User: The target is a BFD-like [2Fe-2S]-binding domain-containing protein from a Deltaproteobacteria bacterium.

Target sequence: MDELEQKARERAVIENLKPACLCNKIRKGTVLKAIQAGAKTFEQVGKRTGVGTGPCGGRRCGSLVRGMLGEPVVTCGDCGWPILSASSPQVCPRCEYARQES

Starting nanobody, numbered sequentially rather than by an antibody scheme: QVQLVESGGGLVQPGGSLRLSCAASGRSLDYQFMNWVRQPPGKGLEWVSGINDIFHITTYADSVEGRFTIIRDNDKKMVYLQMTSLKTEDTAVYYCAKGARINSLEGLTYEGQGTQVTVSS

Predicted starting complex, target first:
Amino acid sequence: MDELEQKARERAVIENLKPACLCNKIRKGTVLKAIQAGAKTFEQVGKRTGVGTGPCGGRRCGSLVRGMLGEPVVTCGDCGWPILSASSPQVCPRCEYARQES
Amino acid sequence: QVQLVESGGGLVQPGGSLRLSCAASGRSLDYQFMNWVRQPPGKGLEWVSGINDIFHITTYADSVEGRFTIIRDNDKKMVYLQMTSLKTEDTAVYYCAKGARINSLEGLTYEGQGTQVTVSS
């Protein structure tokens, strides 16, 4: 296994450990496994993993999970969280949620 | 538009390894999903692997899981498919494709001629 291949595999492990759902502390790797097993919608992913069932109701994780499912996204310039390209206005859901939690 | 050129195919023995390359021309750093698909002799297209740079996720067809590694190098505008433990059923023309989903043929677009991989003793 050469260095380029090893770095790619290591990056994938690190990324899979990062959170997808901040409320229920569900990792990206858990969401990815549900998608690979056949979940095709945010609702189906939620049913299998618990994303979207916490206090925020999916306000933060919805854009991440739907982006992982294939919906186009851009990244928030302030925090890096994905924003659905189709949303109008394009407001970062993580930053918006943080402002409302005063 | 992103233009995609595949290379790196060849003849290898079963159990061997190959690395396919996909050169992306133009300014394609925004593009979310890149995929490898293949067409075995006399068969239709089969999705092989996908990668998304924004979410840093990789996916694989069950038939290649654990043997193939998809790699994206945005600095060089390259996508690679590192193939190991090759089997005769991996014989196909391999295409690099962009699309909306990383586990589906739906909505994929590809423009290259592909690169031939032949696994034969």
């Amino acid at each position: 296994m050469d260095e380029l291949e090893q770095k790619a595999r290591e990056r994938a492990v690190i990324e899979n450990l990062k959170p997808a759902c901040l409320c229920n502390k569900i990792r990206k790797g858990t969401v990815l496994k549900a998608i690979q097993a056949g979940a095709k919608t945010f609702e189906q992913v939620g049913k299998r993993t618990g994303v979207g069932t916490g206090p925020c109701g999916g306000r933060r994780c919805g854009s991440l999970v739907r982006g992982m499912l294939g919906e186009p996204v851009v990244t928030c310039g302030d925090c890096g969280w994905p924003i659905l390209s189709a949303s109008s206005p394009q407001v970062c859901p993580r930053c918006e949620y943080a402002r409302q939690e005063s | 538009q992103v233009q995609l050129v595949e290379s790196g195919g060849g003849l290898v023995q079963p159990g061997g390894s190959l690395r396919l390359s996909c050169a992306a021309s133009g300014r394609s750093l925004d593009y979310q999903f890149m995929n490898w698909v293949r067409q075995p002799p006399g068969k239709g297209l089969e999705w092989v692997s996908g990668i998304n740079d924004i979410f840093h996720i990789t996916t694989y067809a069950d038939s290649v899981e654990g043997r193939f590694t998809i790699i994206r190098d945005n600095d060089k505008k390259m996508v690679y498919l590192q193939m190991t433990s090759l089997k005769t059923e991996d014989t196909a023309v391999y295409y690099c494709a962009k699309g909306a989903r990383i586990n589906s043929l739906e909505g994929l677009t590809y423009e290259g001629q592909g690169t031939q991989v032949t696994v034969s003793s």

Advisor: Every structure and binding effect discussed here is computed, not measured.

User: What does mutating the binder's His56 to Trp do?

Advisor: His56 hydrogen-bonds to the target's Arg11 and rests against it and Glu15. The mutant underperforms in silico, so the starting design remains the baseline. No reliable binding arrangement emerges, perhaps because the indole is too bulky here.

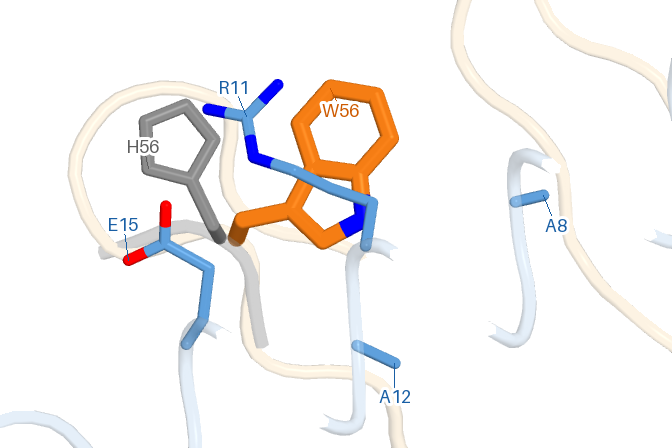
Binder His56 to Trp, with the old side chain gray, the new one orange, and target residues, including Arg11 and Glu15, blue. These views use one predicted model apiece and draw its polar contacts as dashes; the description keeps to bonds found in a majority of the models.

User: And binder Phe55 to Met?

Advisor: Phe55 sits among the target's Leu64, Gly67, Met68, Val73 and Pro82, its backbone hydrogen-bonded to Lys28. Predicted binding is stronger, and this becomes the baseline. Met keeps all but the Val73 contact, while binder Asn52 and Asn103 gain hydrogen bonds to the target backbone. A flexible hydrophobic chain may fit this patch better than a rigid ring.

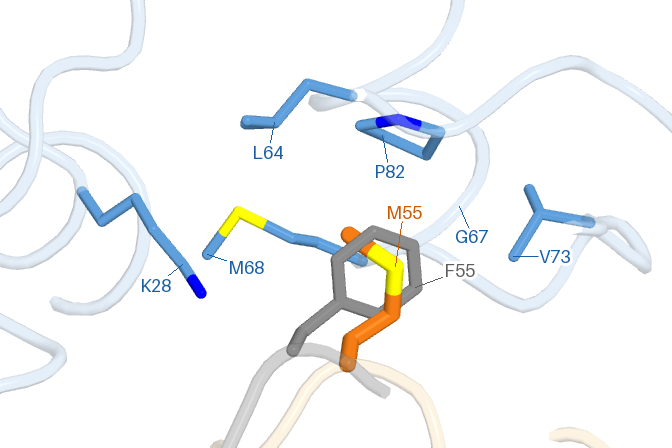
Binder Phe55 to Met, with target Lys28, Leu64, Met68 and Pro82.

User: What about binder Phe33 to Asn?

Advisor: Phe33 lies against the target's Gly70. Predicted binding is far weaker, so Phe stays. The mutant has no dependable docked position, suggesting that a small polar group cannot replace hydrophobic bulk here.

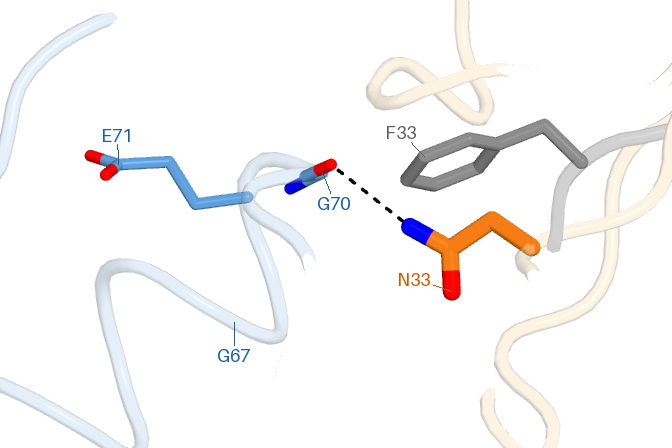
Binder Phe33 to Asn, with target Gly67, Gly70 and Glu71.

User: How does binder Gln32 to His fare?

Advisor: Gln32 only grazes the target's Glu71 and Pro72. Predicted binding is about the same, and the baseline stands. His makes no lasting contact, and binder His56 and Asn103 lose some contacts. Position 32 probably contributes little.

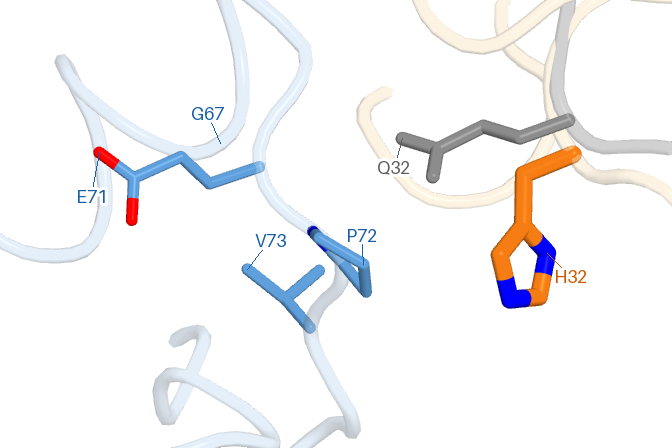
Binder Gln32 to His, with target Glu71 and Pro72.

User: Binder Ile54 to Leu?

Advisor: Ile54 just brushes the target's Val73. The mutant ties with the baseline in silico and is not kept. Leu settles against Val73, apparently too small a change to matter.

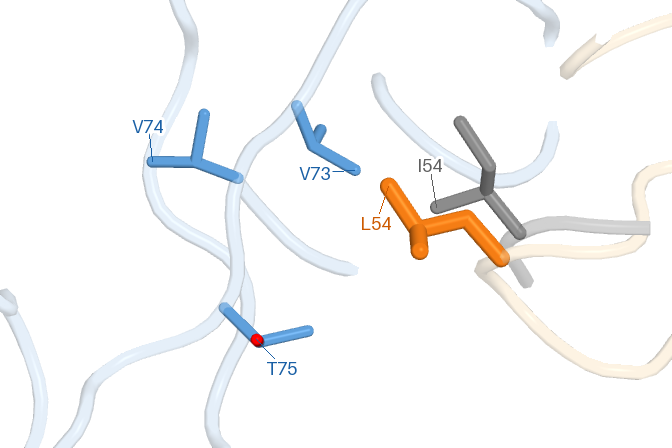
Binder Ile54 to Leu, with target Val73, Val74 and Thr75.

User: What happens with binder His56 to Lys?

Advisor: His56 still touches the target's Glu15 and hydrogen-bonds to Arg11. This mutant outperforms the baseline in silico and replaces it. Lys contacts only Glu15, and binder Asn52 and Asn103 each lose a hydrogen bond. A positive charge near that glutamate may outweigh the losses, although no salt bridge appears.

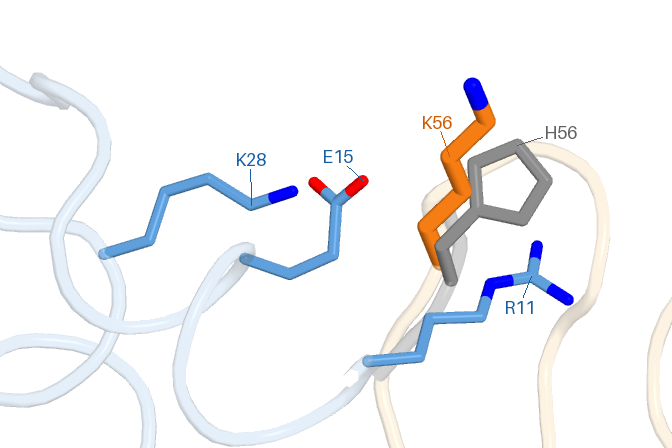
Binder His56 to Lys, with target Arg11, Glu15 and Lys28.

User: And binder Ile102 to Leu?

Advisor: Ile102 skims the target's Met68 and Leu69. Predicted binding is essentially unchanged, so Ile stays. Binder Asn52 regains its bond to target Gly67, but Leu hardly reaches Met68, so the position looks peripheral.

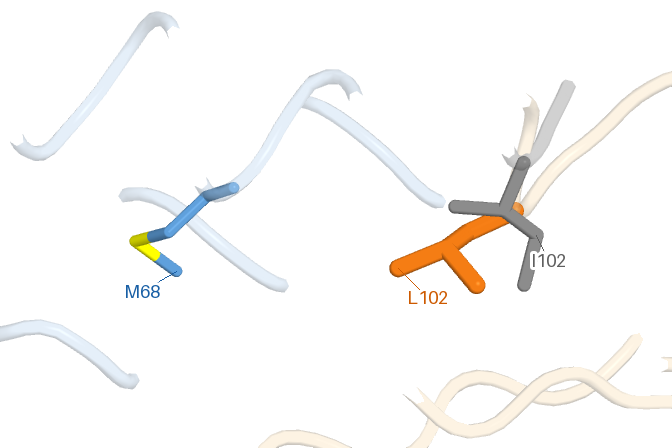
Binder Ile102 to Leu, with target Met68.

User: What does binder Lys56 to Glu do?

Advisor: Lys56 rests against the target's Glu15. Predicted binding is weaker, and Lys is retained. The new glutamate also sits by Glu15, where the like charges probably repel, consistent with the benefit from Lys.

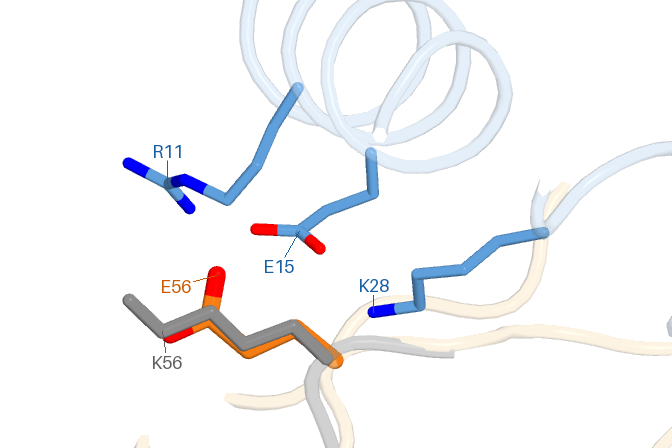
Binder Lys56 to Glu, with target Arg11, Glu15 and Lys28.

User: How about binder Met55 to Gln?

Advisor: In this baseline, Met55 contacts the target's Leu64, Gly67, Met68, Val73 and Pro82. The mutant underperforms in silico and is dropped. Gln hydrogen-bonds to the Leu64 backbone but stops packing against Leu64 and Val73. An amide likely suits this greasy patch poorly.

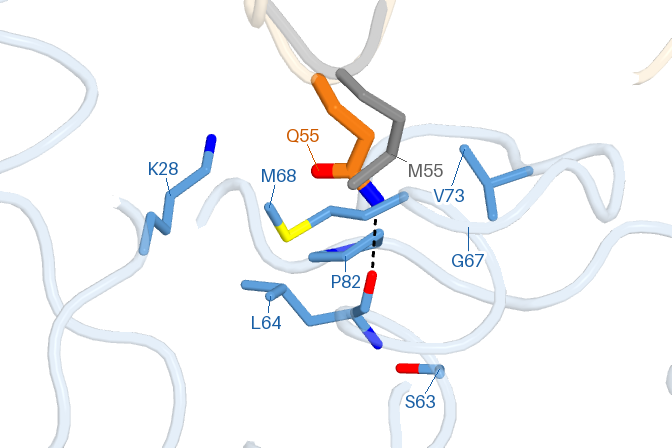
Binder Met55 to Gln, with target Leu64, Met68, Val73 and Pro82.

User: Binder Ile57 to Thr?

Advisor: Ile57 leans on the target's Leu32 and Met68. Predicted binding holds level, and Ile stays. Thr keeps only Leu32; new contacts from binder Asn52 and Ile54 may compensate.

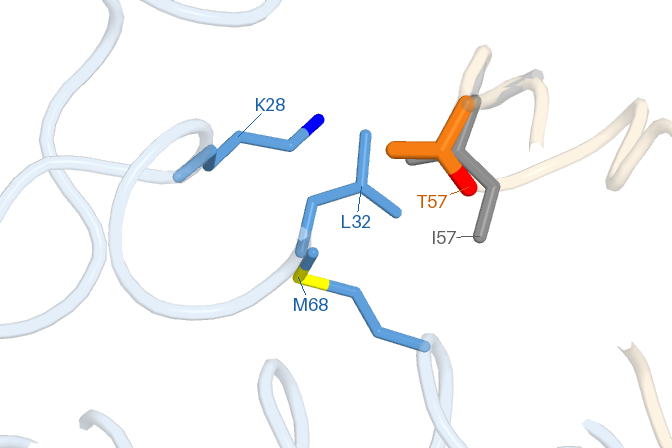
Binder Ile57 to Thr, with target Lys28, Leu32 and Met68.

User: What about binder Arg101 to Tyr?

Advisor: Arg101 has only glancing contact with the target's Leu69. The mutant performs comparably in silico and is not adopted. Tyr lies against target Met68 and hydrogen-bonds to its backbone, so the contacts do not explain the lack of gain.

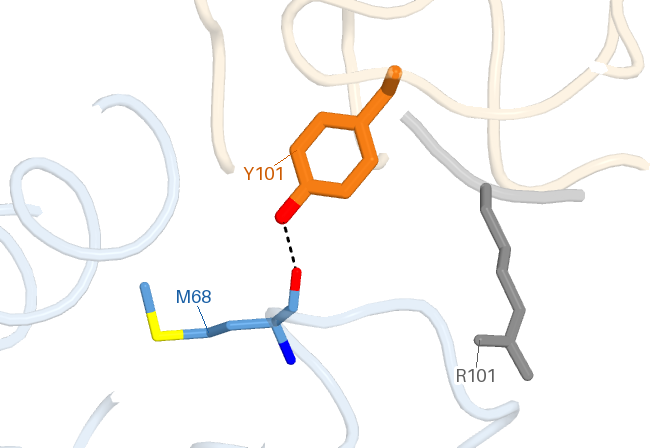
Binder Arg101 to Tyr near target Met68, with the old binder overlaid on the new pose.

User: And binder Asn103 to Tyr?

Advisor: Asn103 scarcely reaches the target's Ile35 and Lys40. Predicted binding is stronger, making this the baseline. Tyr spans target Leu32, Ile35 and Gln36 and hydrogen-bonds to the Met68 backbone. Binder Ile57, Thr59 and Tyr60 give up contacts there, so the ring may cover this helix more effectively than they do.

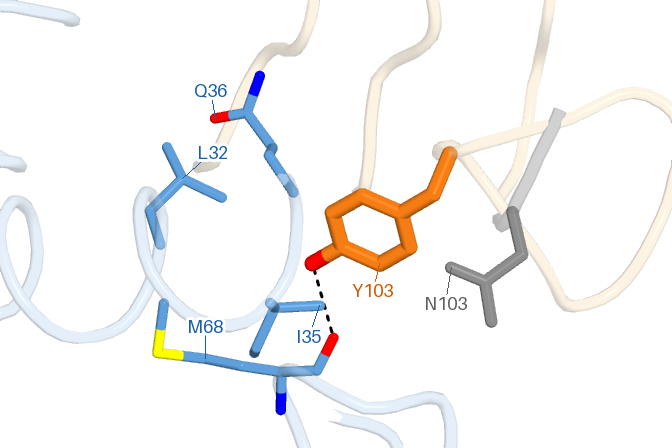
Binder Asn103 to Tyr near target Leu32, Ile35, Gln36 and Met68, with the old binder overlaid on the new pose.

User: What does binder Ile57 to Thr do on this baseline?

Advisor: Ile57 now rests only on the target's Met68. This time the mutant underperforms in silico, so Ile remains. Thr makes only faint contacts, and binder Tyr103 shifts from target Leu32 and Gln36 toward Leu69. Ile may help position the tyrosine, which would explain why the swap is neutral without it.

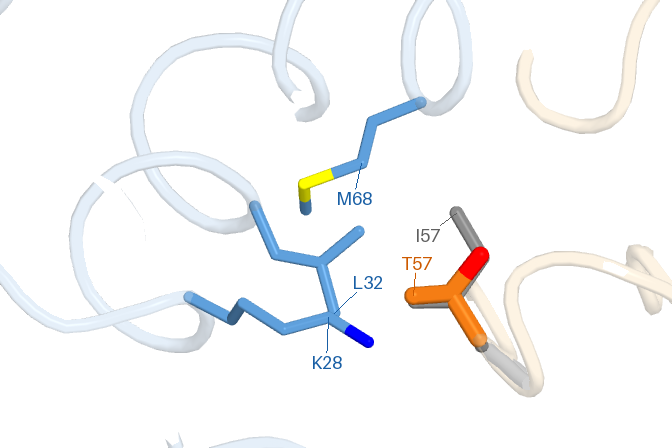
Binder Ile57 to Thr, with target Lys28, Leu32 and Met68.

User: And binder Ile57 to Tyr?

Advisor: Ile57 again starts against the target's Met68. Predicted binding is much weaker, and the baseline holds. Tyr57 takes the Leu32 contact and Met68 backbone bond that binder Tyr103 loses, so the rings seem to compete for one site.

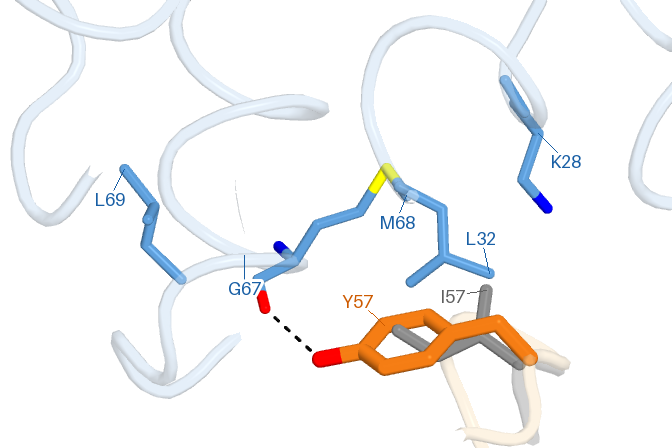
Binder Ile57 to Tyr, with target Leu32, Met68 and Leu69.

User: How does binder Met55 to Gln fare now?

Advisor: Met55 nestles among the target's Leu64, Gly67, Met68 and Pro82. The mutant underperforms by a wide margin in silico and is discarded. Gln adds hydrogen bonds to the target backbone but loses packing against Leu64 and Pro82, while binder Tyr103 slips off target Leu32 and Gln36. Polarity here seemingly disturbs both anchors.

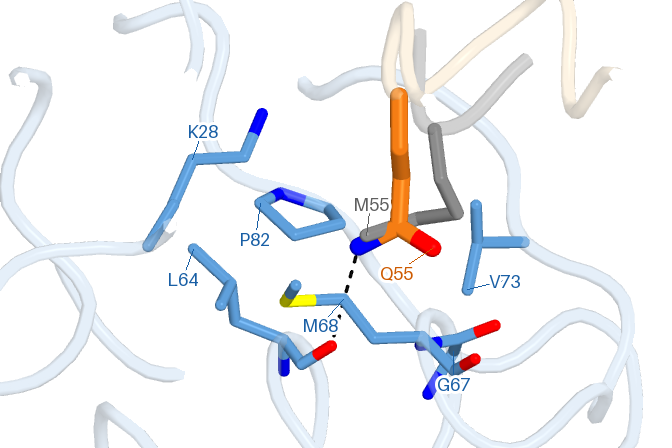
Binder Met55 to Gln, with target Leu64, Gly67, Met68 and Pro82.

User: What about binder Asp53 to Glu?

Advisor: Asp53 has no stable contact with the target. The mutant outperforms in silico and becomes the baseline. Glu forms a salt bridge with target Arg11, which binder Lys56 now touches too. The extra methylene probably brings the charge within reach.

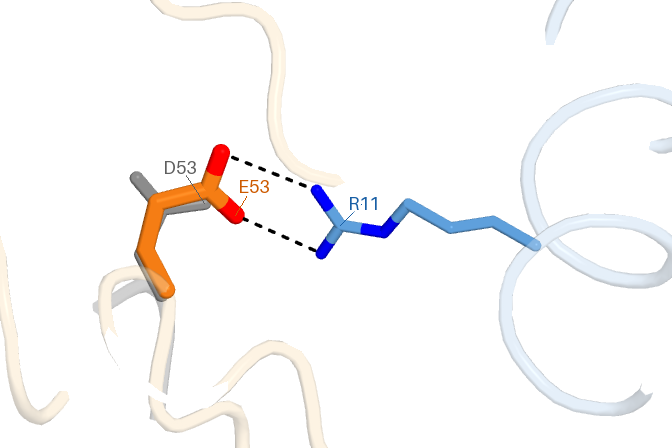
Binder Asp53 to Glu, with target Arg11.

User: Binder Leu29 to Phe?

Advisor: Leu29 makes no persistent target contact. Predicted binding is weaker, so Leu stays. Phe makes none either, and binder Tyr103 even gains contacts, leaving the result unexplained by the interface.

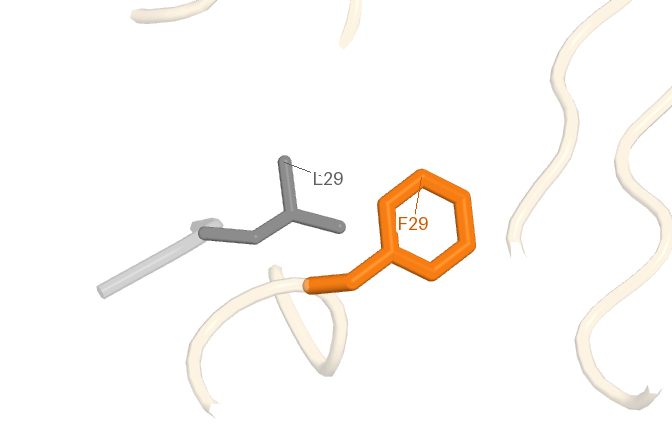
Binder Leu29 to Phe, with no target residue near enough to draw.

User: And binder Phe33 to Ile?

Advisor: Phe33 lies on the target's Gly70. Predicted binding is much the same, and Phe is kept. Ile loses that contact, while binder Ile57, Thr59 and Tyr60 replace Tyr103 at target Leu32 and Gln36. Given the Asn result, hydrophobic character may matter more here than touching Gly70.

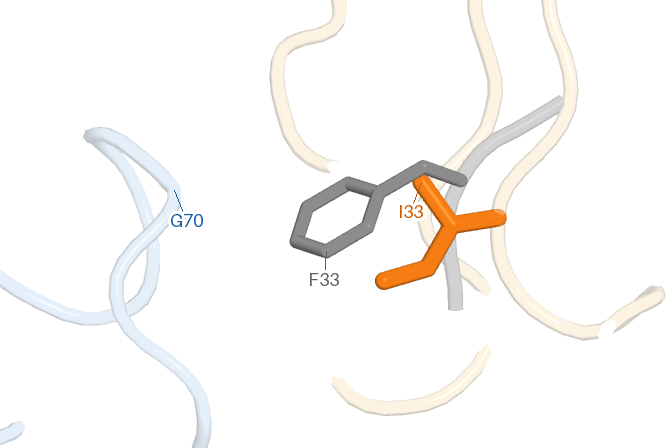
Binder Phe33 to Ile, with target Gly70.

User: Which design is best overall?

Advisor: The nanobody carrying Asp53 to Glu, Phe55 to Met, His56 to Lys and Asn103 to Tyr far outperforms the start in silico, though its predicted interface is only moderately confident.

Its sequence is: QVQLVESGGGLVQPGGSLRLSCAASGRSLDYQFMNWVRQPPGKGLEWVSGINEIMKITTYADSVEGRFTIIRDNDKKMVYLQMTSLKTEDTAVYYCAKGARIYSLEGLTYEGQGTQVTVSS

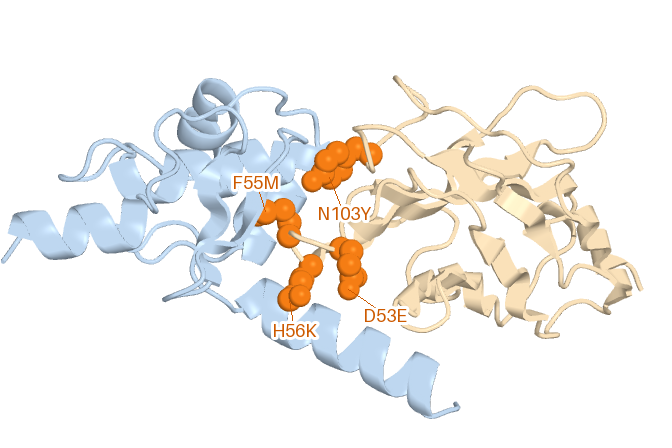
The whole final complex, with the target pale blue, the binder pale orange and the mutated side chains as orange spheres.

User: What does this target want from a binder?

Advisor: The predictions favor two anchors around the target's Met68. One is a flexible hydrophobic Met at binder position 55, against target Leu64, Gly67, Val73 and Pro82. The other is Tyr at binder position 103, across target Leu32, Ile35 and Gln36, apparently supported by binder Ile57. They also favor complementary charges: binder Glu53 reaching target Arg11, and binder Lys56 beside target Glu15.

The binder's framework adds contacts that no mutant tests: Arg19 pairs with target Asp2, and Thr69, Ile71 and Gln82 meet the target's first helix.

In the binder, the predictions argue against a polar amide at 55 or 33, an acid or a bulky indole at 56, Phe at 29, and Thr or Tyr at 57 once Tyr103 is present. Extra hydrogen bonds alone do not ensure stronger predicted binding, especially when they cost hydrophobic packing.